Scientist: The target is the phosphocarrier protein HPr from an unclassified Lachnospiraceae bacterium, and the site spans helical surfaces, a neighbouring strand and a loop. The binder is a nanobody.

Target sequence: MRQFDFNITSEIGMHARPAAGVAREAERYKSKISITHDDITLNGKSIIGLVALKARFGDDLTITIDGPDEDEAEKGMRKALKENLG

Starting nanobody: EVQLQESGGGLVQAGGSLRLSCAASGRTSSIYEMGWFRQAPGKEREFVAEINWSSGRTYYADSVKGRFTISRDNAKNTVYLQMNSLKPEDTAVYYCAAAAYYRTWTLYWGQGTQVTVSS

Modelled complex:
């Protein structure tokens, strides 16, 4: 299991376009990927779910990754989060 | 460009069942995933269930796991929510949602259907 935090620095936050970028990267991996905001945990591979987190500029996310390719998934997710929400 | 219409809501006694439907129209070939949300009076809208359009992969909120089932009929561009073992806490307006891609990613919402569970 891998777990890390990410702070949103994009002014628009977790809208449909950045959510799609993150979710589609997550979909590349076999590992279970969960994203938590304000004690609400949703599927990191779901565009609708990520938008439903209502995460905004300045908010912290916790990413939890558990599975056979979790090392590769962490690297990919860190990059995707930075590109879409940084 | 995508329109969503929910149906199947109503009044049911606790322990009962309801099946919600959400028919998509318009640019339905752009749909990537669909799901259900609900909003009880005085509360924020909350996630219930989702289904990936091509793979059929599903995901459920913990509060509904084992009781609700989401499914799809791609030929009818329709998603269903089978709700069993209903509780008064399930009382809410249920909204259908779709994530779709046409030139950009967009979220679409239905107008909602009322589900009321009486004790």
């Amino acid at each position: 299991m891998r777990q890390f935090d990410f702070n949103i620095t994009s002014e628009i936050g977790m809208h449909a376009r950045p959510a799609a970028g993150v979710a589609r990267e997550a979909e590349r991996y076999k590992s279970k990927i969960s994203i938590t905001h304000d004690d609400i945990t949703l599927n990191g591979k779901s565009i609708i779910g990520l938008v439903a987190l209502k995460a905004r500029f300045g908010d912290d996310l916790t990413i939890t990754i558990d599975g056979p390719d979790e090392d590769e998934a962490e690297k990919g997710m860190r990059k995707a989060l930075k590109e879409n929400l940084g | 460009e995508v329109q969503l219409q929910e149906s199947g809501g109503g009044l049911v006694q606790a322990g009962g069942s309801l099946r919600l439907s959400c028919a998509a129209s318009g640019r339905t070939s752009s749909i990537y995933e669909m799901g259900w949300f609900r909003q009880a009076p005085g509360k924020e809208r909350e996630f219930v269930a989702e289904i990936n359009w091509s793979s059929g992969r599903t995901y459920y909120a913990d509060s509904v796991k084992g009781r609700f089932t989401i499914s799809r009929d791609n030929a009818k561009n329709t998603v269903y929510l089978q709700m069993n073992s209903l509780k008064p806490e399930d009382t809410a307006v249920y909204y259908c949602a779709a994530a779709a891609y046409y030139r950009t990613w967009t979220l679409y919402w239905g107008q909602g259907t009322q589900v009321t569970v009486s004790s």

How do they fit together?

Colleague: All the structures and binding effects here are computed, and none is measured. Numbering runs sequentially along each chain, without an antibody scheme.

The binder's Glu33 and Glu50 make hydrogen bonds around target Ser46, while its Tyr32, Phe37, Ala99 and Leu107 gather around the hydrophobic patch at target Ile47 and Ile48. Binder Trp105 reaches the adjacent helix. Elsewhere, binder Phe47 and Tyr59 lie against the strand, and binder Arg57 forms a salt bridge with target Glu27. This design is the reference until a better variant replaces it.

Scientist: What does W105I in the binder's CDR3 do?

Colleague: Predicted affinity decreases sharply. Tryptophan lies across target Ala16, Ala20, Arg24 and Ile47, whereas isoleucine keeps the other contacts but falls short of Arg24. Hydrophobicity alone seems insufficient here, probably because a small branched side chain cannot cover the surface that the broad indole ring does.

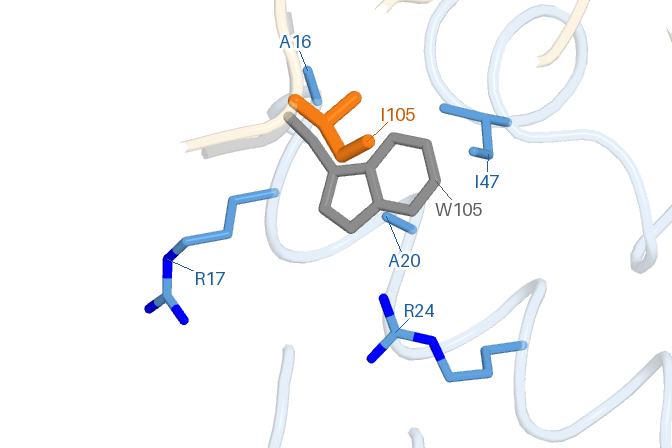
W105I beside target Ala16, Ala20, Arg24 and Ile47, with the old side chain gray, the new one orange and target residues blue. Only one of the repeated predictions is pictured each time, with dashes for its possible hydrogen bonds; the description keeps to bonds found in a majority of the models.

Scientist: And Y32F, in CDR1?

Colleague: Predicted binding is essentially unchanged, so the reference stays. Tyrosine rests against target Ile47, while phenylalanine, which lacks the hydroxyl, has no lasting contact with the target. That suggests this particular packing contributes little.

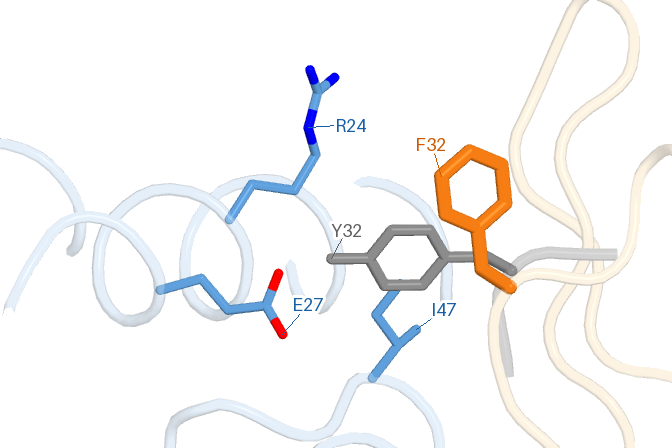
Y32F with target Arg24, Glu27 and Ile47.

Scientist: What about its neighbour, with E33Y?

Colleague: The predicted effect is strongly negative. Glutamate fits against target Ser46, Ile47 and Ile48, hydrogen bonding to the serine and to the backbone of the isoleucines. These begin a helix, where exposed backbone NH groups generally suit a carboxylate. With tyrosine, the binder has no reliable placement, plausibly because a bulky neutral ring cannot cap the helix in that way.

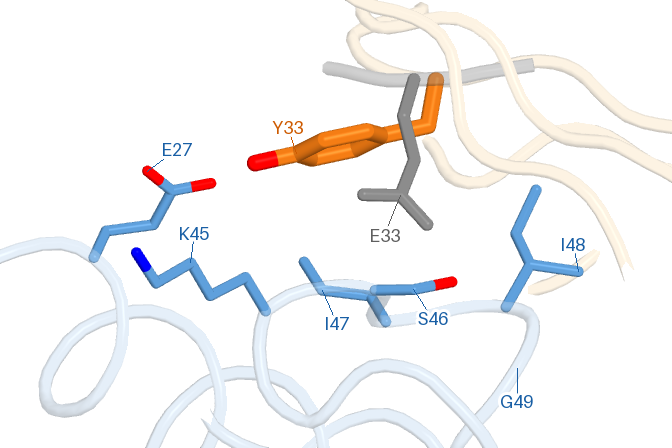
E33Y near target Ser46, Ile47 and Ile48.

Scientist: How does A99N in CDR3 fare?

Colleague: It is expected to reduce affinity greatly. Alanine's methyl group sits against target Ile47 and Ile48. The asparagine variant's position is too uncertain to assign contacts, but a larger, polar amide is probably hard to accommodate beside those hydrocarbon side chains.

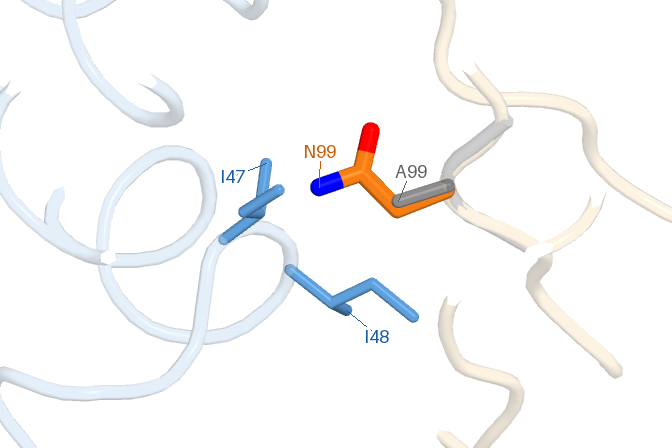
A99N laid onto the earlier design's pose, with target Ile47 and Ile48.

Scientist: What happens with E50V in CDR2?

Colleague: Predicted binding is much weaker. Glutamate touches target Ser46 and hydrogen bonds to it and to target Asn43. Valine is shorter, its side chain cannot make such bonds, and no dependable arrangement of the complex emerges. The likely cause is the loss of this polar anchor.

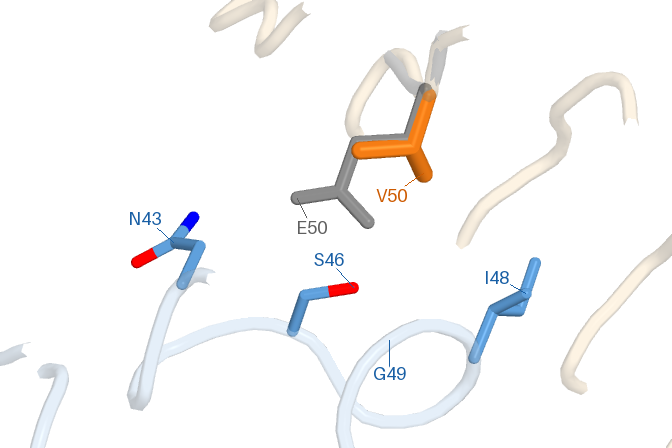
E50V superimposed on the earlier design's pose, near target Asn43 and Ser46.

Scientist: Back in CDR1, what does E33I give?

Colleague: The modelled interface deteriorates severely. Isoleucine cannot reproduce glutamate's hydrogen bonds to target Ser46 and the backbone of Ile47 and Ile48, and the binder's placement becomes uncertain. Despite the hydrophobic neighbours, this position appears to need a partner for the target's backbone.

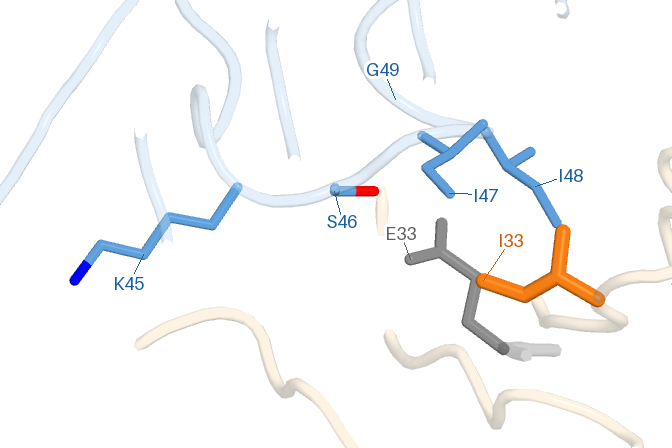
E33I beside target Ser46, Ile47 and Ile48.

Scientist: And L107W in CDR3?

Colleague: Predicted affinity decreases steeply. Leucine nestles against target Ile48 and Val51, while the tryptophan variant cannot be positioned with any certainty. Both side chains are hydrophobic, so the large, rigid ring may simply exceed the available room.

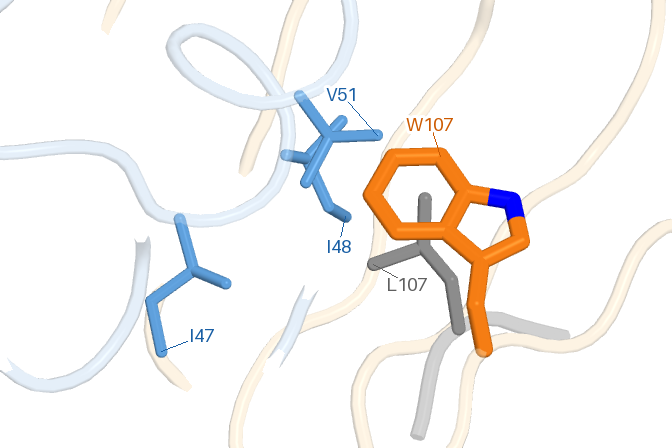
L107W with target Ile47, Ile48 and Val51.

Scientist: What does Y59D do in CDR2?

Colleague: It is expected to enhance affinity, and this variant becomes the reference. Tyrosine lies against target Leu42 and Asn43, whereas aspartate touches only Asn43. Elsewhere, binder Arg57 gains a hydrogen bond to the backbone of target Lys45, and binder Leu107 loses contact with target Ile48. A small polar side chain may suit this stretch of strand, though the contacts alone don't settle why.

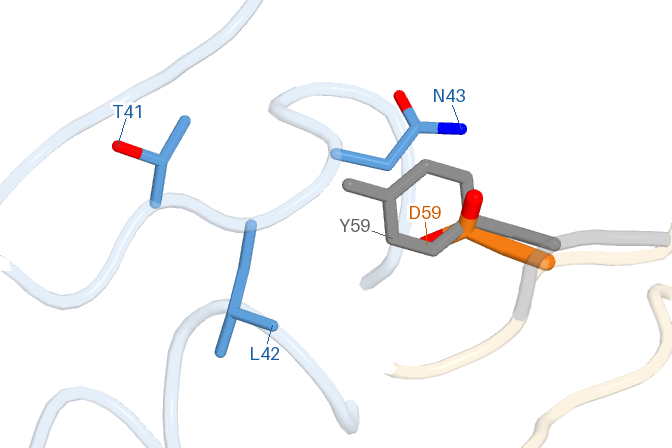
Y59D alongside target Thr41, Leu42 and Asn43.

Scientist: With Asp59 in the binder, how does R57S in the same loop compare?

Colleague: The predicted effect is neutral, and the edit is not kept. Arginine has a salt bridge to target Glu27, and both packs against target Lys45 and bonds to its backbone. Serine has no persistent partner. However, new hydrogen bonds may compensate: binder Tyr32 to the target's Lys45 backbone, binder Glu50 to target Asn43, and binder Asp59 to that asparagine's backbone.

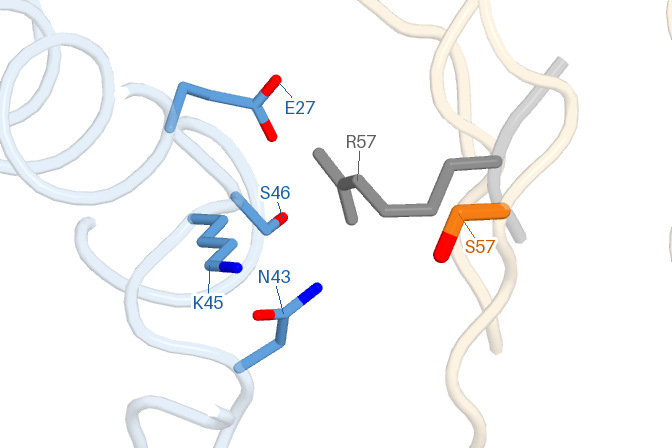
R57S near target Glu27, Asn43 and Lys45.

Scientist: What does E33Y do in this reference?

Colleague: Once more, predicted binding is far weaker. Glutamate's hydrogen bonds to target Ser46 and the start of the helix are removed, and the tyrosine variant has no trustworthy placement. Aspartate at binder position 59 evidently doesn't make that carboxylate dispensable.

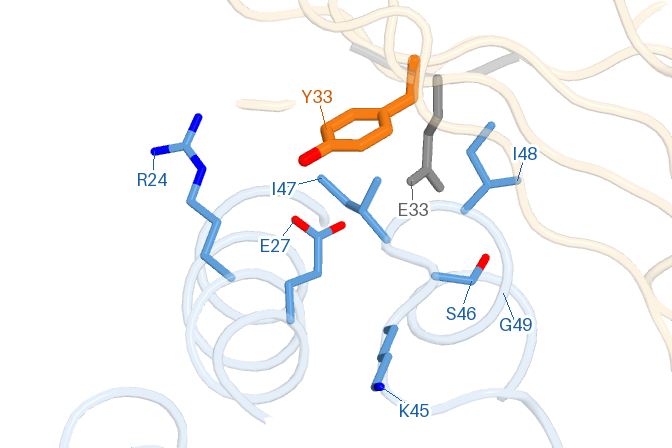
E33Y with target Lys45, Ser46, Ile47 and Ile48.

Scientist: And R57L in CDR2?

Colleague: Predicted affinity decreases. Leucine gives up arginine's contacts with target Glu27 and Lys45 and finds no stable replacement, although binder Tyr32 gains a hydrogen bond to that glutamate. Serine loses the same contacts without a penalty, so the salt bridge alone cannot explain this. Perhaps a hydrophobic side chain is poorly suited to these charged surroundings.

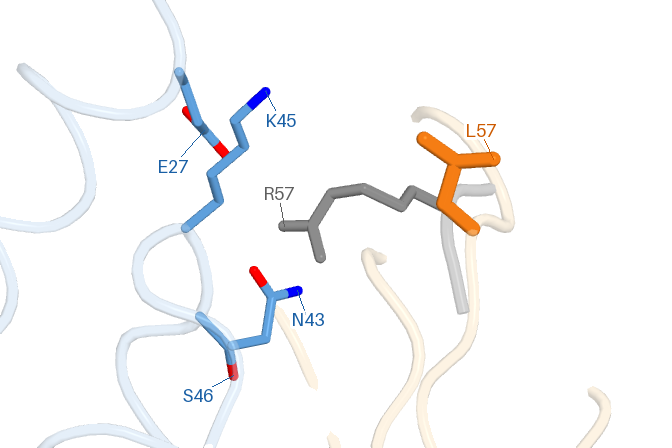
R57L beside target Glu27, Asn43 and Lys45.

Scientist: What about D59L, further along the loop?

Colleague: The modelled interface deteriorates. Leucine touches target Asn43 just as aspartate does, but binder Glu33 stops packing against target Ser46, and the backbone of binder Arg45 loses a hydrogen bond to target Lys54. Since aspartate does better than both tyrosine and leucine, small size or negative charge may matter here.

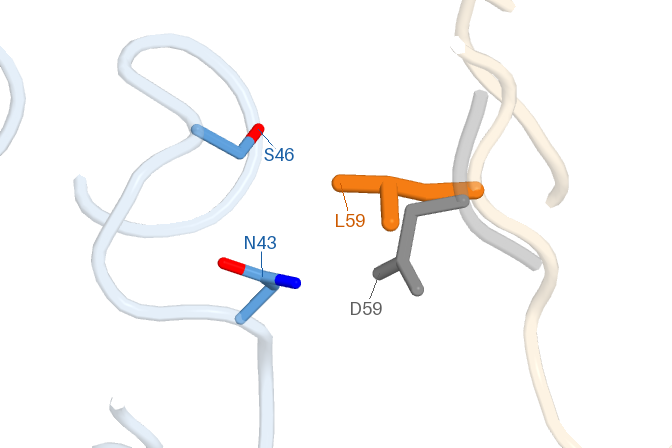
D59L with target Asn43 and Ser46.

Scientist: How does R57N turn out?

Colleague: Predicted affinity holds about level, so arginine stays. Asparagine keeps none of its contacts with target Glu27 and Lys45, while binder Tyr32 gains a hydrogen bond to that lysine's backbone and binder Glu50 bonds to target Asn43. As with serine, a polar replacement seems tolerable when neighbours take up other bonds.

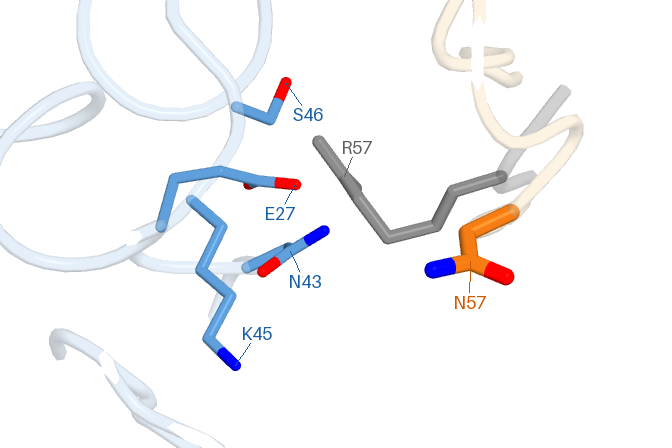
R57N near target Glu27, Asn43 and Lys45.

Scientist: What comes of L107V in CDR3?

Colleague: Predicted binding is stronger, and this variant, which also carries Y59D, becomes the reference. In the preceding reference, leucine touches only target Val51, whereas valine meets both Ile48 and Val51. Binder Ala97 now reaches target Ile48 too, binder Arg57 packs against target Glu27, and binder Asp59 hydrogen bonds to target Asn43. In exchange, target Lys54 loses its salt bridge with binder Glu44 and its hydrogen bond to the backbone of binder Arg45.

The smaller side chain may let the binder settle more closely around target Ile48, which would also fit the outcome with tryptophan.

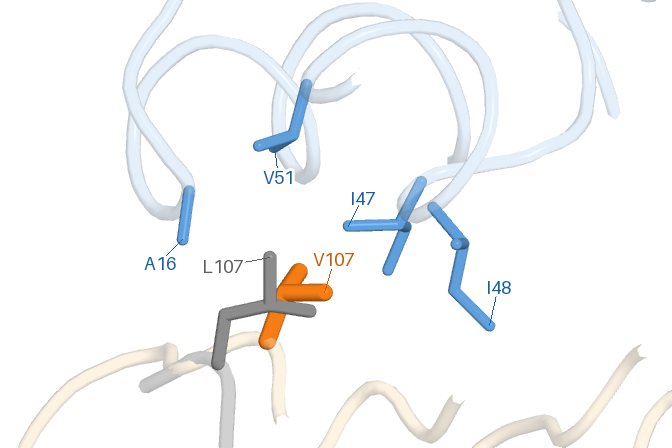
L107V alongside target Ile47, Ile48 and Val51.

Scientist: And W105M in that loop?

Colleague: The predicted effect is negative. Tryptophan here spans target Ala16, Arg17, Ala20, Arg24 and Ile47. Methionine retains the alanines and isoleucine but loses the arginines, although binder Glu33 gains a hydrogen bond to target Ser46. Together with W105I, this points to the value of a wide aromatic surface that extends to the arginine side chains.

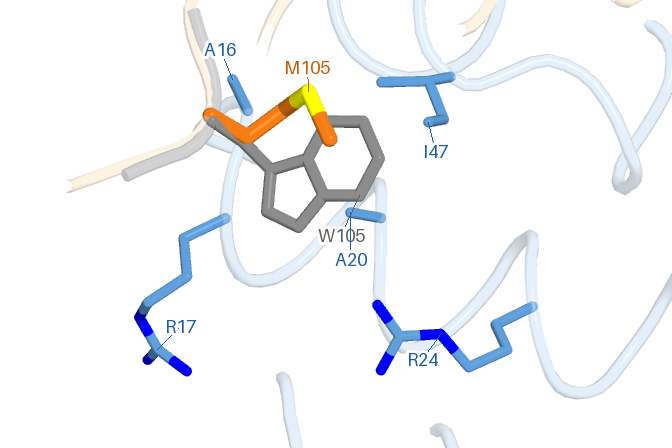
W105M with target Ala16, Arg17, Ala20, Arg24 and Ile47.

Scientist: What does E50R do in CDR2?

Colleague: It is expected to reduce affinity substantially. Glutamate contacts and hydrogen bonds to target Ser46, while arginine leaves the binding arrangement unresolved. Arginine is longer, oppositely charged and a hydrogen bond donor. Like valine, it lacks the acceptor that this position seems to need.

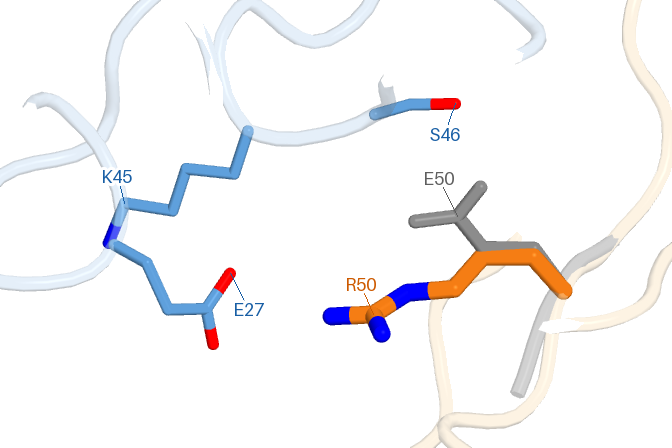
E50R placed on the earlier design's pose, with target Glu27, Lys45 and Ser46.

Scientist: How about T106D in CDR3?

Colleague: Predicted binding stays much the same, and the edit is not adopted. Threonine and aspartate both merely graze target Ala16, so this position probably lies too far toward the rim for the added charge to matter.

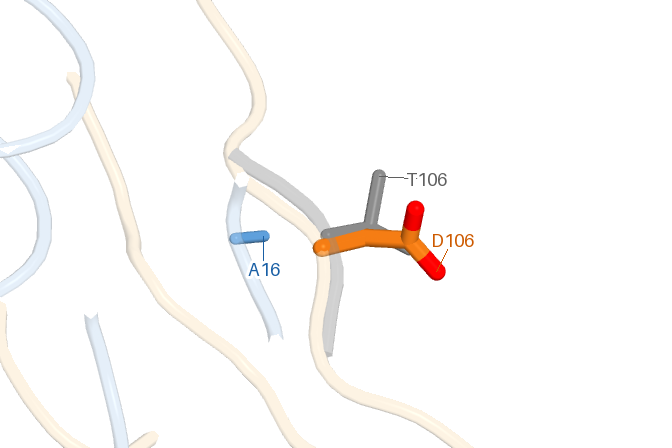
T106D beside target Ala16.

Scientist: Which design is best overall?

Colleague: The one carrying Y59D and L107V. Its predicted binding is much stronger than the starting design's, and its interface is modelled with confidence.

Its sequence is: EVQLQESGGGLVQAGGSLRLSCAASGRTSSIYEMGWFRQAPGKEREFVAEINWSSGRTDYADSVKGRFTISRDNAKNTVYLQMNSLKPEDTAVYYCAAAAYYRTWTVYWGQGTQVTVSS

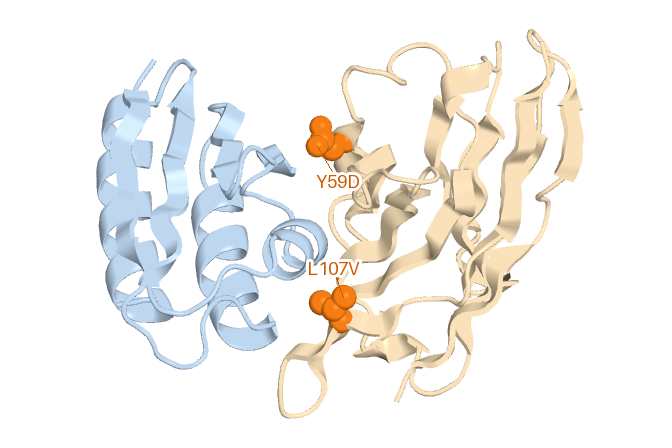
The whole final complex, with the target pale blue, the binder pale orange and the side chains changed by Y59D and L107V as orange spheres.

Scientist: What does this target want from a binder?

Colleague: The predictions favor polar anchors beside closely fitted hydrophobic packing. Glutamate at binder position 33 meets the backbone of target Ile47 and Ile48, and glutamate at 50 bonds to target Ser46. Tryptophan at 105 covers the target helix from Ala16 to Arg24. Around target Ile47, Ile48 and Val51, compact nonpolar residues are favored, namely alanine at 99 and valine at 107. Binder Phe37, Ala97 and Trp109 also line that patch, though no variant tests them. Facing target Asn43, aspartate is preferred at 59.

There is more freedom for phenylalanine at binder position 32, serine or asparagine at 57, and aspartate at 106. The predictions argue against leucine at 57 or 59, smaller aliphatic side chains at 105, added bulk at 99 or 107, and exchanging either anchoring glutamate for a hydrophobic residue, or the one at 50 for a positive charge.